The target is a DUF3168 domain-containing protein.

Target sequence: MTESDLFHLLSPVLPSQVFPYVAPQEEPAITPPWLIFSFYDIDEDVLSGQASTMTQIQIDVYAKTPDMARDIRAKALLAIQVLAPVNIVRKQDYEPDTSLYRATIECQVWQ

Starting minibinder sequence: GSSSKKKGRIFSNRIMHPLSRKKYEKLKNNPELFEKFAGKIAEVIAKQLEKLGYKAENITIEARLVDEPGKKPELVFSIRVRN

All structures here are modeled, and the effects on binding are estimates that no experiment has checked.

The first round changes the binder's second helix with F37L, which is predicted to diminish binding. F37 has no consistent target contact in the starting design, yet the leucine variant cannot be placed reliably on the target. Direct contacts do not explain the loss, and phenylalanine stays.

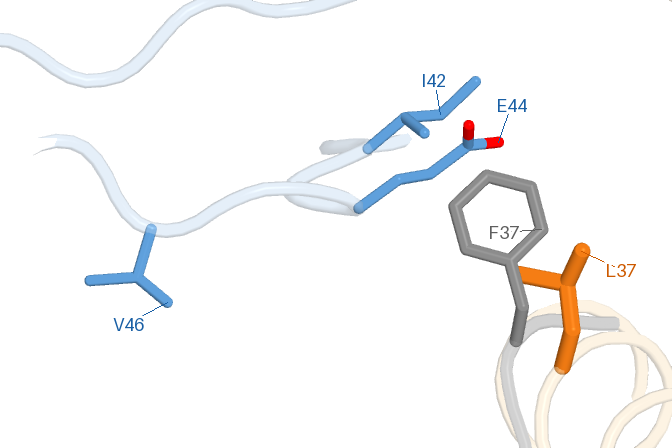
F37L is shown near target I42, E44 and V46, with the old side chain in gray, the new one in orange and target residues in blue. These views use one predicted model apiece and draw its polar contacts as dashes; the text follows the consensus of the predictions, so the two can differ.

H17I, in the binder's first strand, is predicted to be deleterious. Histidine hydrogen-bonds to target Y40 and rests against Y40 and I42, whereas the isoleucine variant has no dependable bound arrangement. Isoleucine's side chain cannot form that bond, which suggests that hydrophobicity alone is insufficient here.

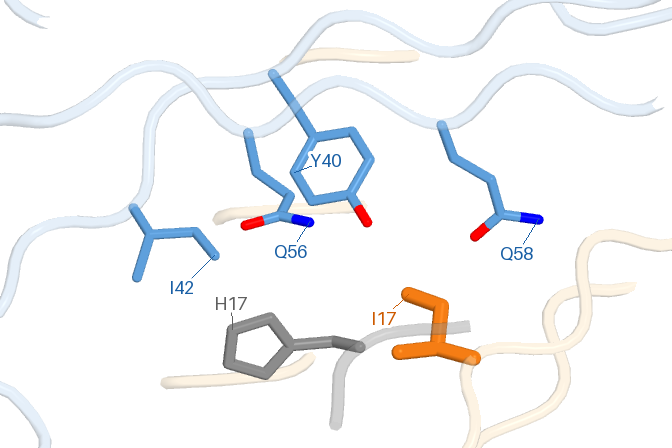
H17I is shown with target Y40, I42, Q56 and Q58.

With V44Q in the second helix, predicted affinity rises. Valine only grazes target Y40, while the longer glutamine lies against Y40 and D41 and hydrogen-bonds to the D41 backbone. Its reach and polar tip probably both help. Elsewhere, binder K23 gains a salt bridge to target E44, although the second helix loses some contact with target Y21. This variant becomes the best design so far.

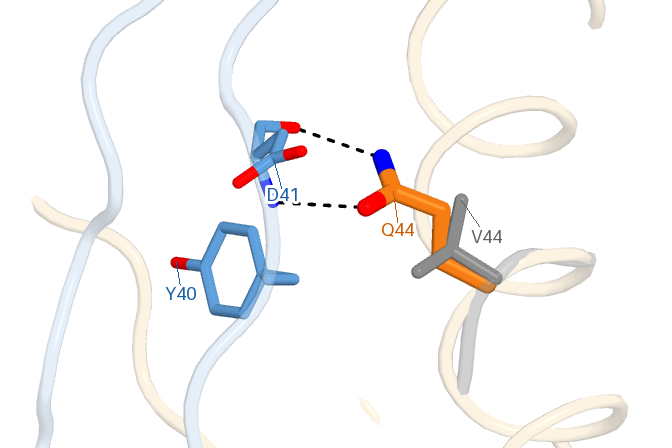
V44Q is shown with target Y40 and D41.

Y54G, in a binder loop, is expected to reduce affinity relative to the V44Q design. Tyrosine brushes target V22, and glycine makes no lasting contact. Binder L49 also loses V22, so the ring may support neighboring residues, or glycine may leave the loop too flexible.

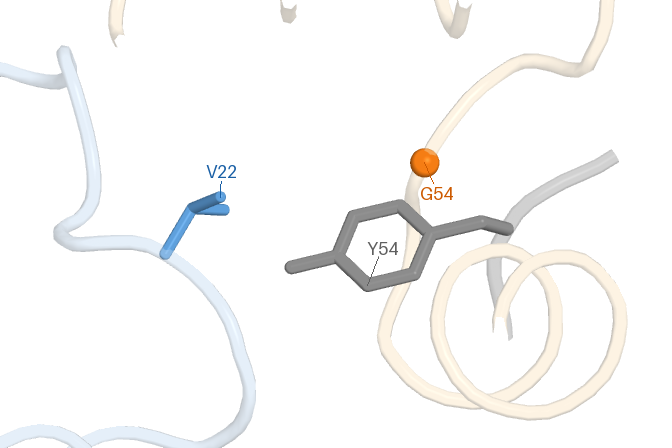
Y54G is shown beside target V22.

The first-strand mutation I15L is computed to be unfavorable. Leucine retains isoleucine's contact with target S38 and adds Y40 and Q58, but binder H17 stops packing against Y40. The differently branched side chain may gain its contacts at a neighbor's expense.

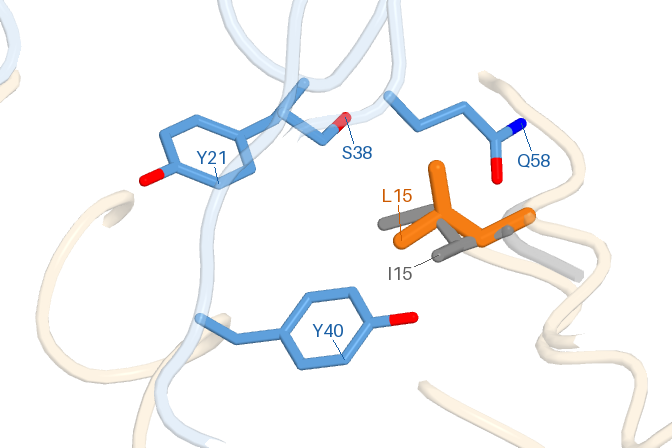
I15L is shown among target Y21, S38, Y40 and Q58.

With N13V, on the same strand, predicted affinity falls sharply. Asparagine hydrogen-bonds to the backbone of target Y21 and nestles among Y21, V22 and I36. The valine variant's position on the target is uncertain. A polar group that can satisfy the backbone appears important even in these largely hydrophobic surroundings.

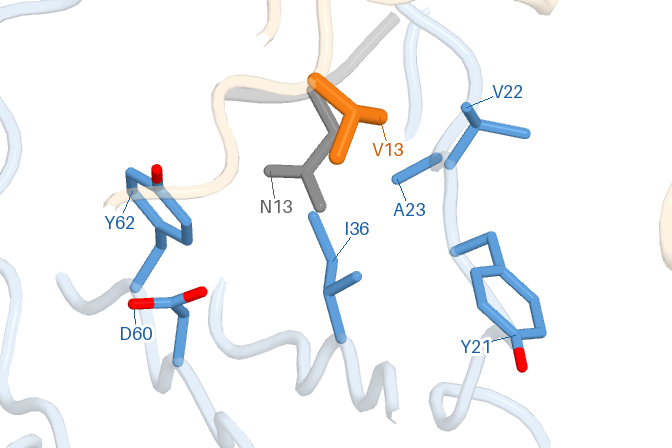
N13V is overlaid on the earlier design's pose, with target Y21, V22, A23, I36, D60 and Y62.

Q44H, back in the second helix, is predicted to diminish binding. Histidine still meets target Y40 but lacks glutamine's packing and hydrogen bond with D41. Valine lacks them too, so the flexible amide's ability to reach that backbone probably sets glutamine apart. Q44 is retained.

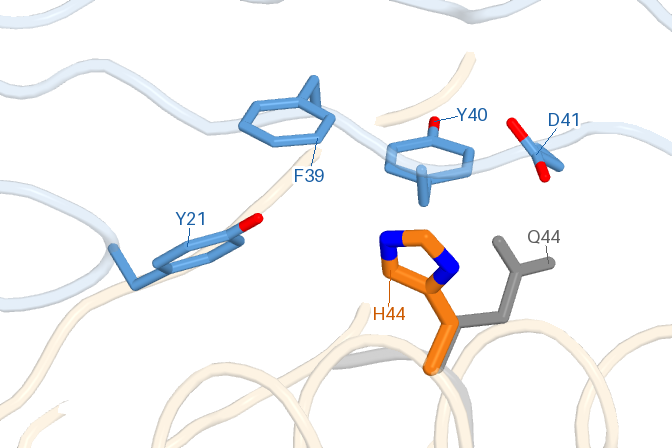
Q44H is shown with target Y21, F39, Y40 and D41.

One helical turn away, I41L is expected to reduce affinity. Both isomers touch target Y40, but with leucine, binder K23 and K26 lose their contacts with target L47, and binder L33 loses target V46. Side-chain shape here may influence how both helices sit on the target.

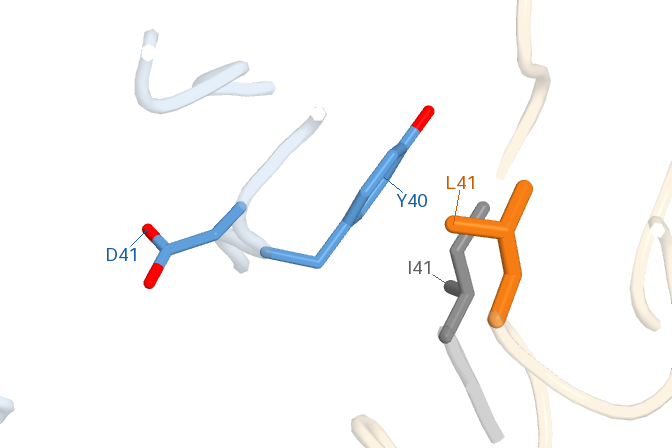
I41L is shown beside target Y40 and D41.

F37W is predicted to be deleterious. In the best design so far, binder F37 lies against target V46 and L47, and tryptophan does the same. Farther off, the losses include the backbone hydrogen bond between binder S12 and target A23, suggesting that accommodating the larger ring shifts the binder.

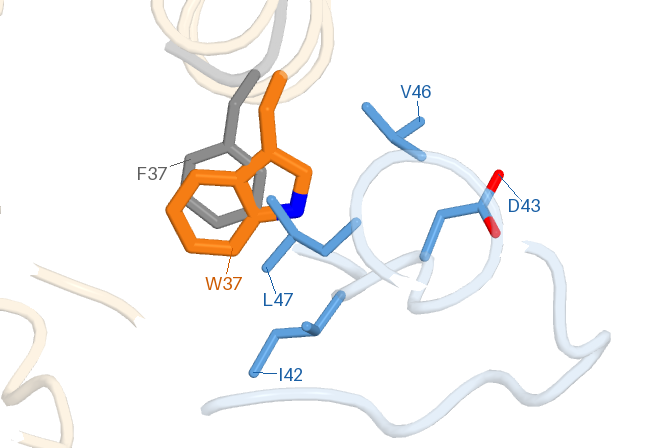
F37W is shown with target I42, D43, V46 and L47.

K23R, in the first helix, is predicted to be neutral. Either side chain forms a salt bridge with target E44 and leans on L47, so a positive charge on a long stem seems sufficient. Lysine remains.

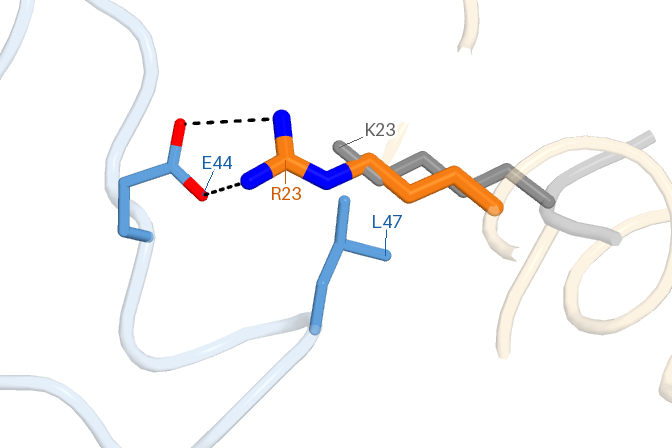
K23R is shown with target E44 and L47.

Predicted affinity falls with L52F in the second helix. Leucine contacts target P20, and phenylalanine extends to E3 and Y21 as well. The contacts offer no clear reason for the decline, but they show that touching more of the target need not improve a design.

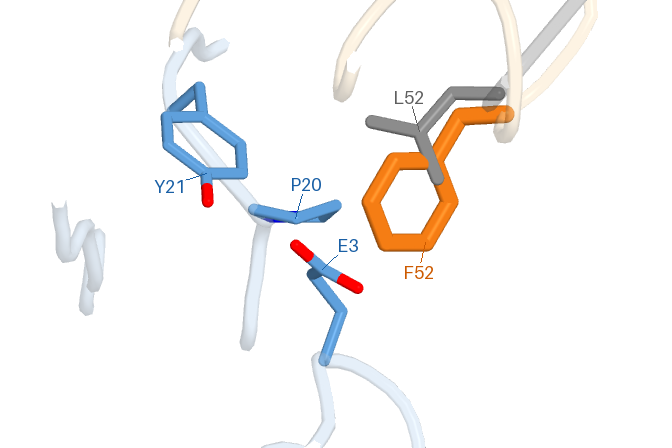
L52F is shown near target E3, P20 and Y21.

Q48K, on the same helix, is predicted to boost binding. Glutamine rests against target Y21. Lysine preserves that contact, adds F39 and forms a salt bridge with target E3. It plausibly suits this site because its hydrocarbon stem can lie along aromatic rings while its charged tip meets the carboxylate. Q48K joins V44Q in the best design so far.

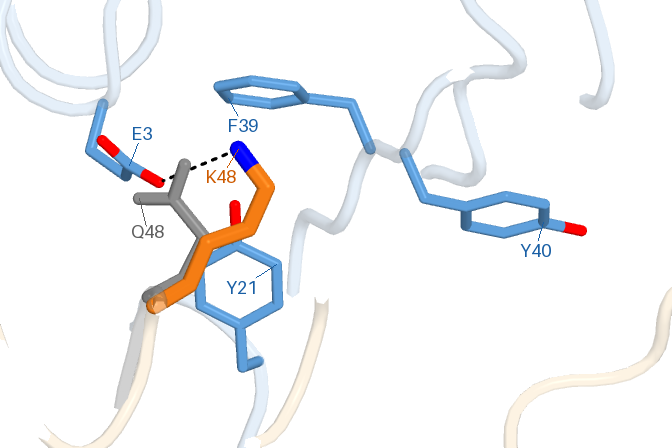
Q48K is shown with target E3, Y21, F39 and Y40.

H17W is computed to be strongly unfavorable. Tryptophan touches target Y40 and Q56 but gives up histidine's hydrogen bond to Y40 and its contact with I42. Binder I15 also separates from target S38. Together with H17I, this points to a need for a compact, hydrogen-bonding side chain.

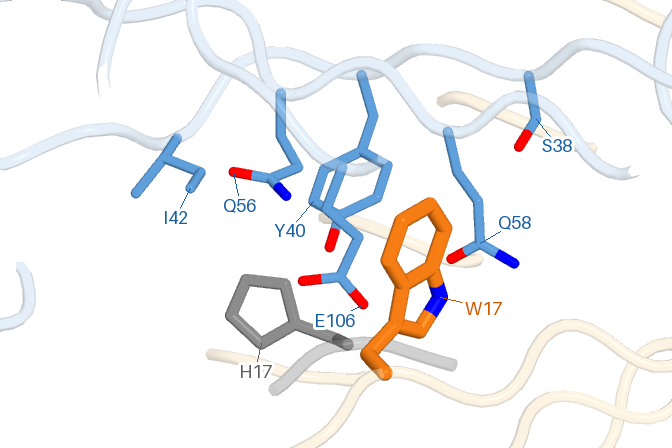
H17W is shown among target S38, Y40, I42, Q56, Q58 and E106.

R9A, early in the first strand, leaves predicted affinity about the same. Arginine lies along target P24 and P28 and hydrogen-bonds to the backbone of E26 and P28, whereas alanine merely skims E27. These loop contacts may contribute little, or a new salt bridge between binder R14 and target E95 may offset their loss. The mutation is not carried forward.

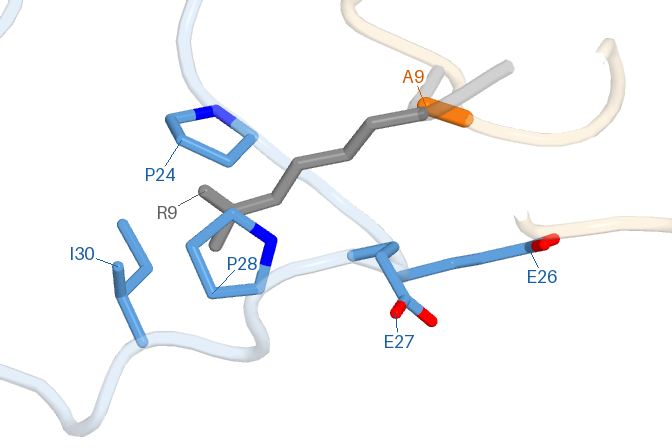
R9A is shown with target P24, E26, E27, P28 and I30.

S12T is expected to have little effect on binding. Both residues make the same backbone-to-backbone hydrogen bond with target A23, an interaction that needs no particular side-chain group. Threonine adds a hydrogen bond to target Q25 without evident benefit, and serine stays.

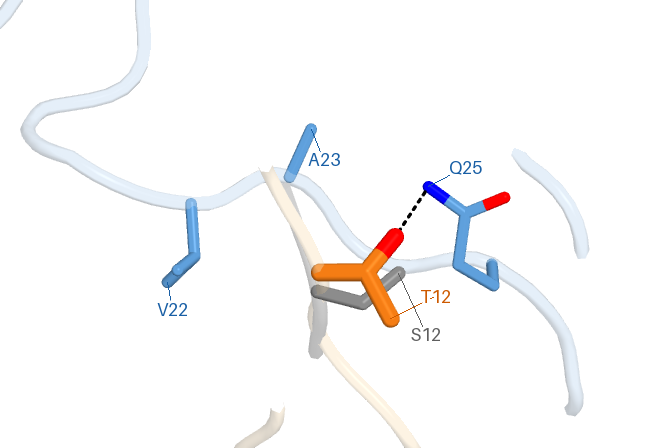
S12T is shown beside target V22, A23 and Q25.

P18T, farther along the first strand, is expected to enhance affinity. Proline makes only glancing contact with target Q56 and E106. Threonine hydrogen-bonds to target K91 and E106 and also bonds to E106 through its backbone. The gain probably comes from supplying a hydroxyl and a backbone NH, both absent in proline. Nearby, binder M16 gains a backbone hydrogen bond to K91, and binder H17 trades packing against target Y40 for Q56. The mutation is kept.

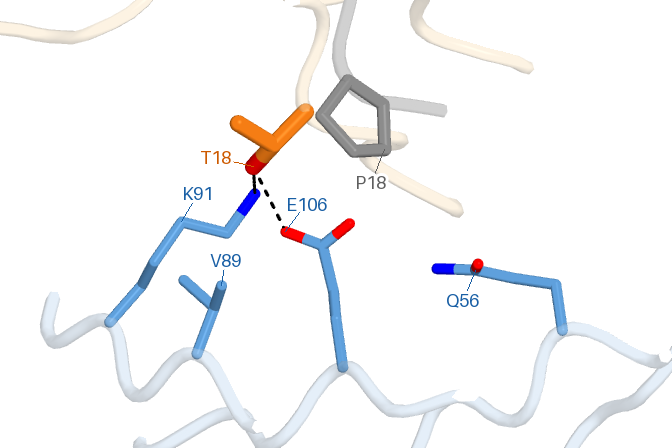
P18T is shown with target Q56, V89, K91 and E106.

K48I is predicted to diminish binding. Isoleucine touches target E3 and Y21 but loses lysine's salt bridge and its contact with F39, while binder L49 and L52 both lose Y21. Since glutamine also fares worse than lysine, positive charge and reach probably matter here.

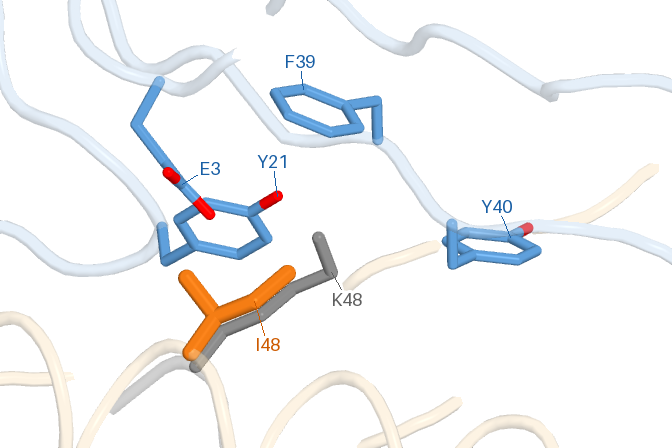
K48I is shown with target E3, Y21, F39 and Y40.

The best design overall carries P18T, V44Q and Q48K, and is predicted to bind far better than the starting design.

Final sequence: GSSSKKKGRIFSNRIMHTLSRKKYEKLKNNPELFEKFAGKIAEQIAKKLEKLGYKAENITIEARLVDEPGKKPELVFSIRVRN

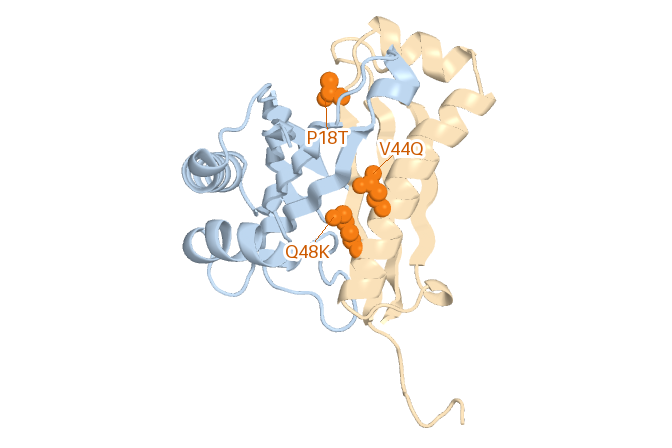
The whole final complex is shown with the target in pale blue, the binder in pale orange and the side chains that differ from the start as orange spheres.

The predictions favor a binder that engages this target with both a hydrogen-bonding strand and a helical face. On the binder's strand, they favor compact polar side chains: N13 for the backbone of target Y21, H17 for target Y40, and T18 for target K91 and E106. On the second helix, they favor a flexible amide at position 44 for the backbone of target D41, and a long, positively charged side chain at 48 for target E3 and the adjacent aromatic rings.

Hydrophobic positions appear to need particular shapes, with binder I15 and I41 against target Y40, F37 against target V46 and L47, L52 against target P20, and Y54 against target V22. Binder positions 9, 12 and 23 tolerate the substitutions tried. The predictions argue most strongly against valine at 13 and tryptophan at 17. They also disfavor replacing H17 or K48 with isoleucine, exchanging isoleucine for leucine at 15 or 41, resizing F37, enlarging L52 and removing the Y54 side chain.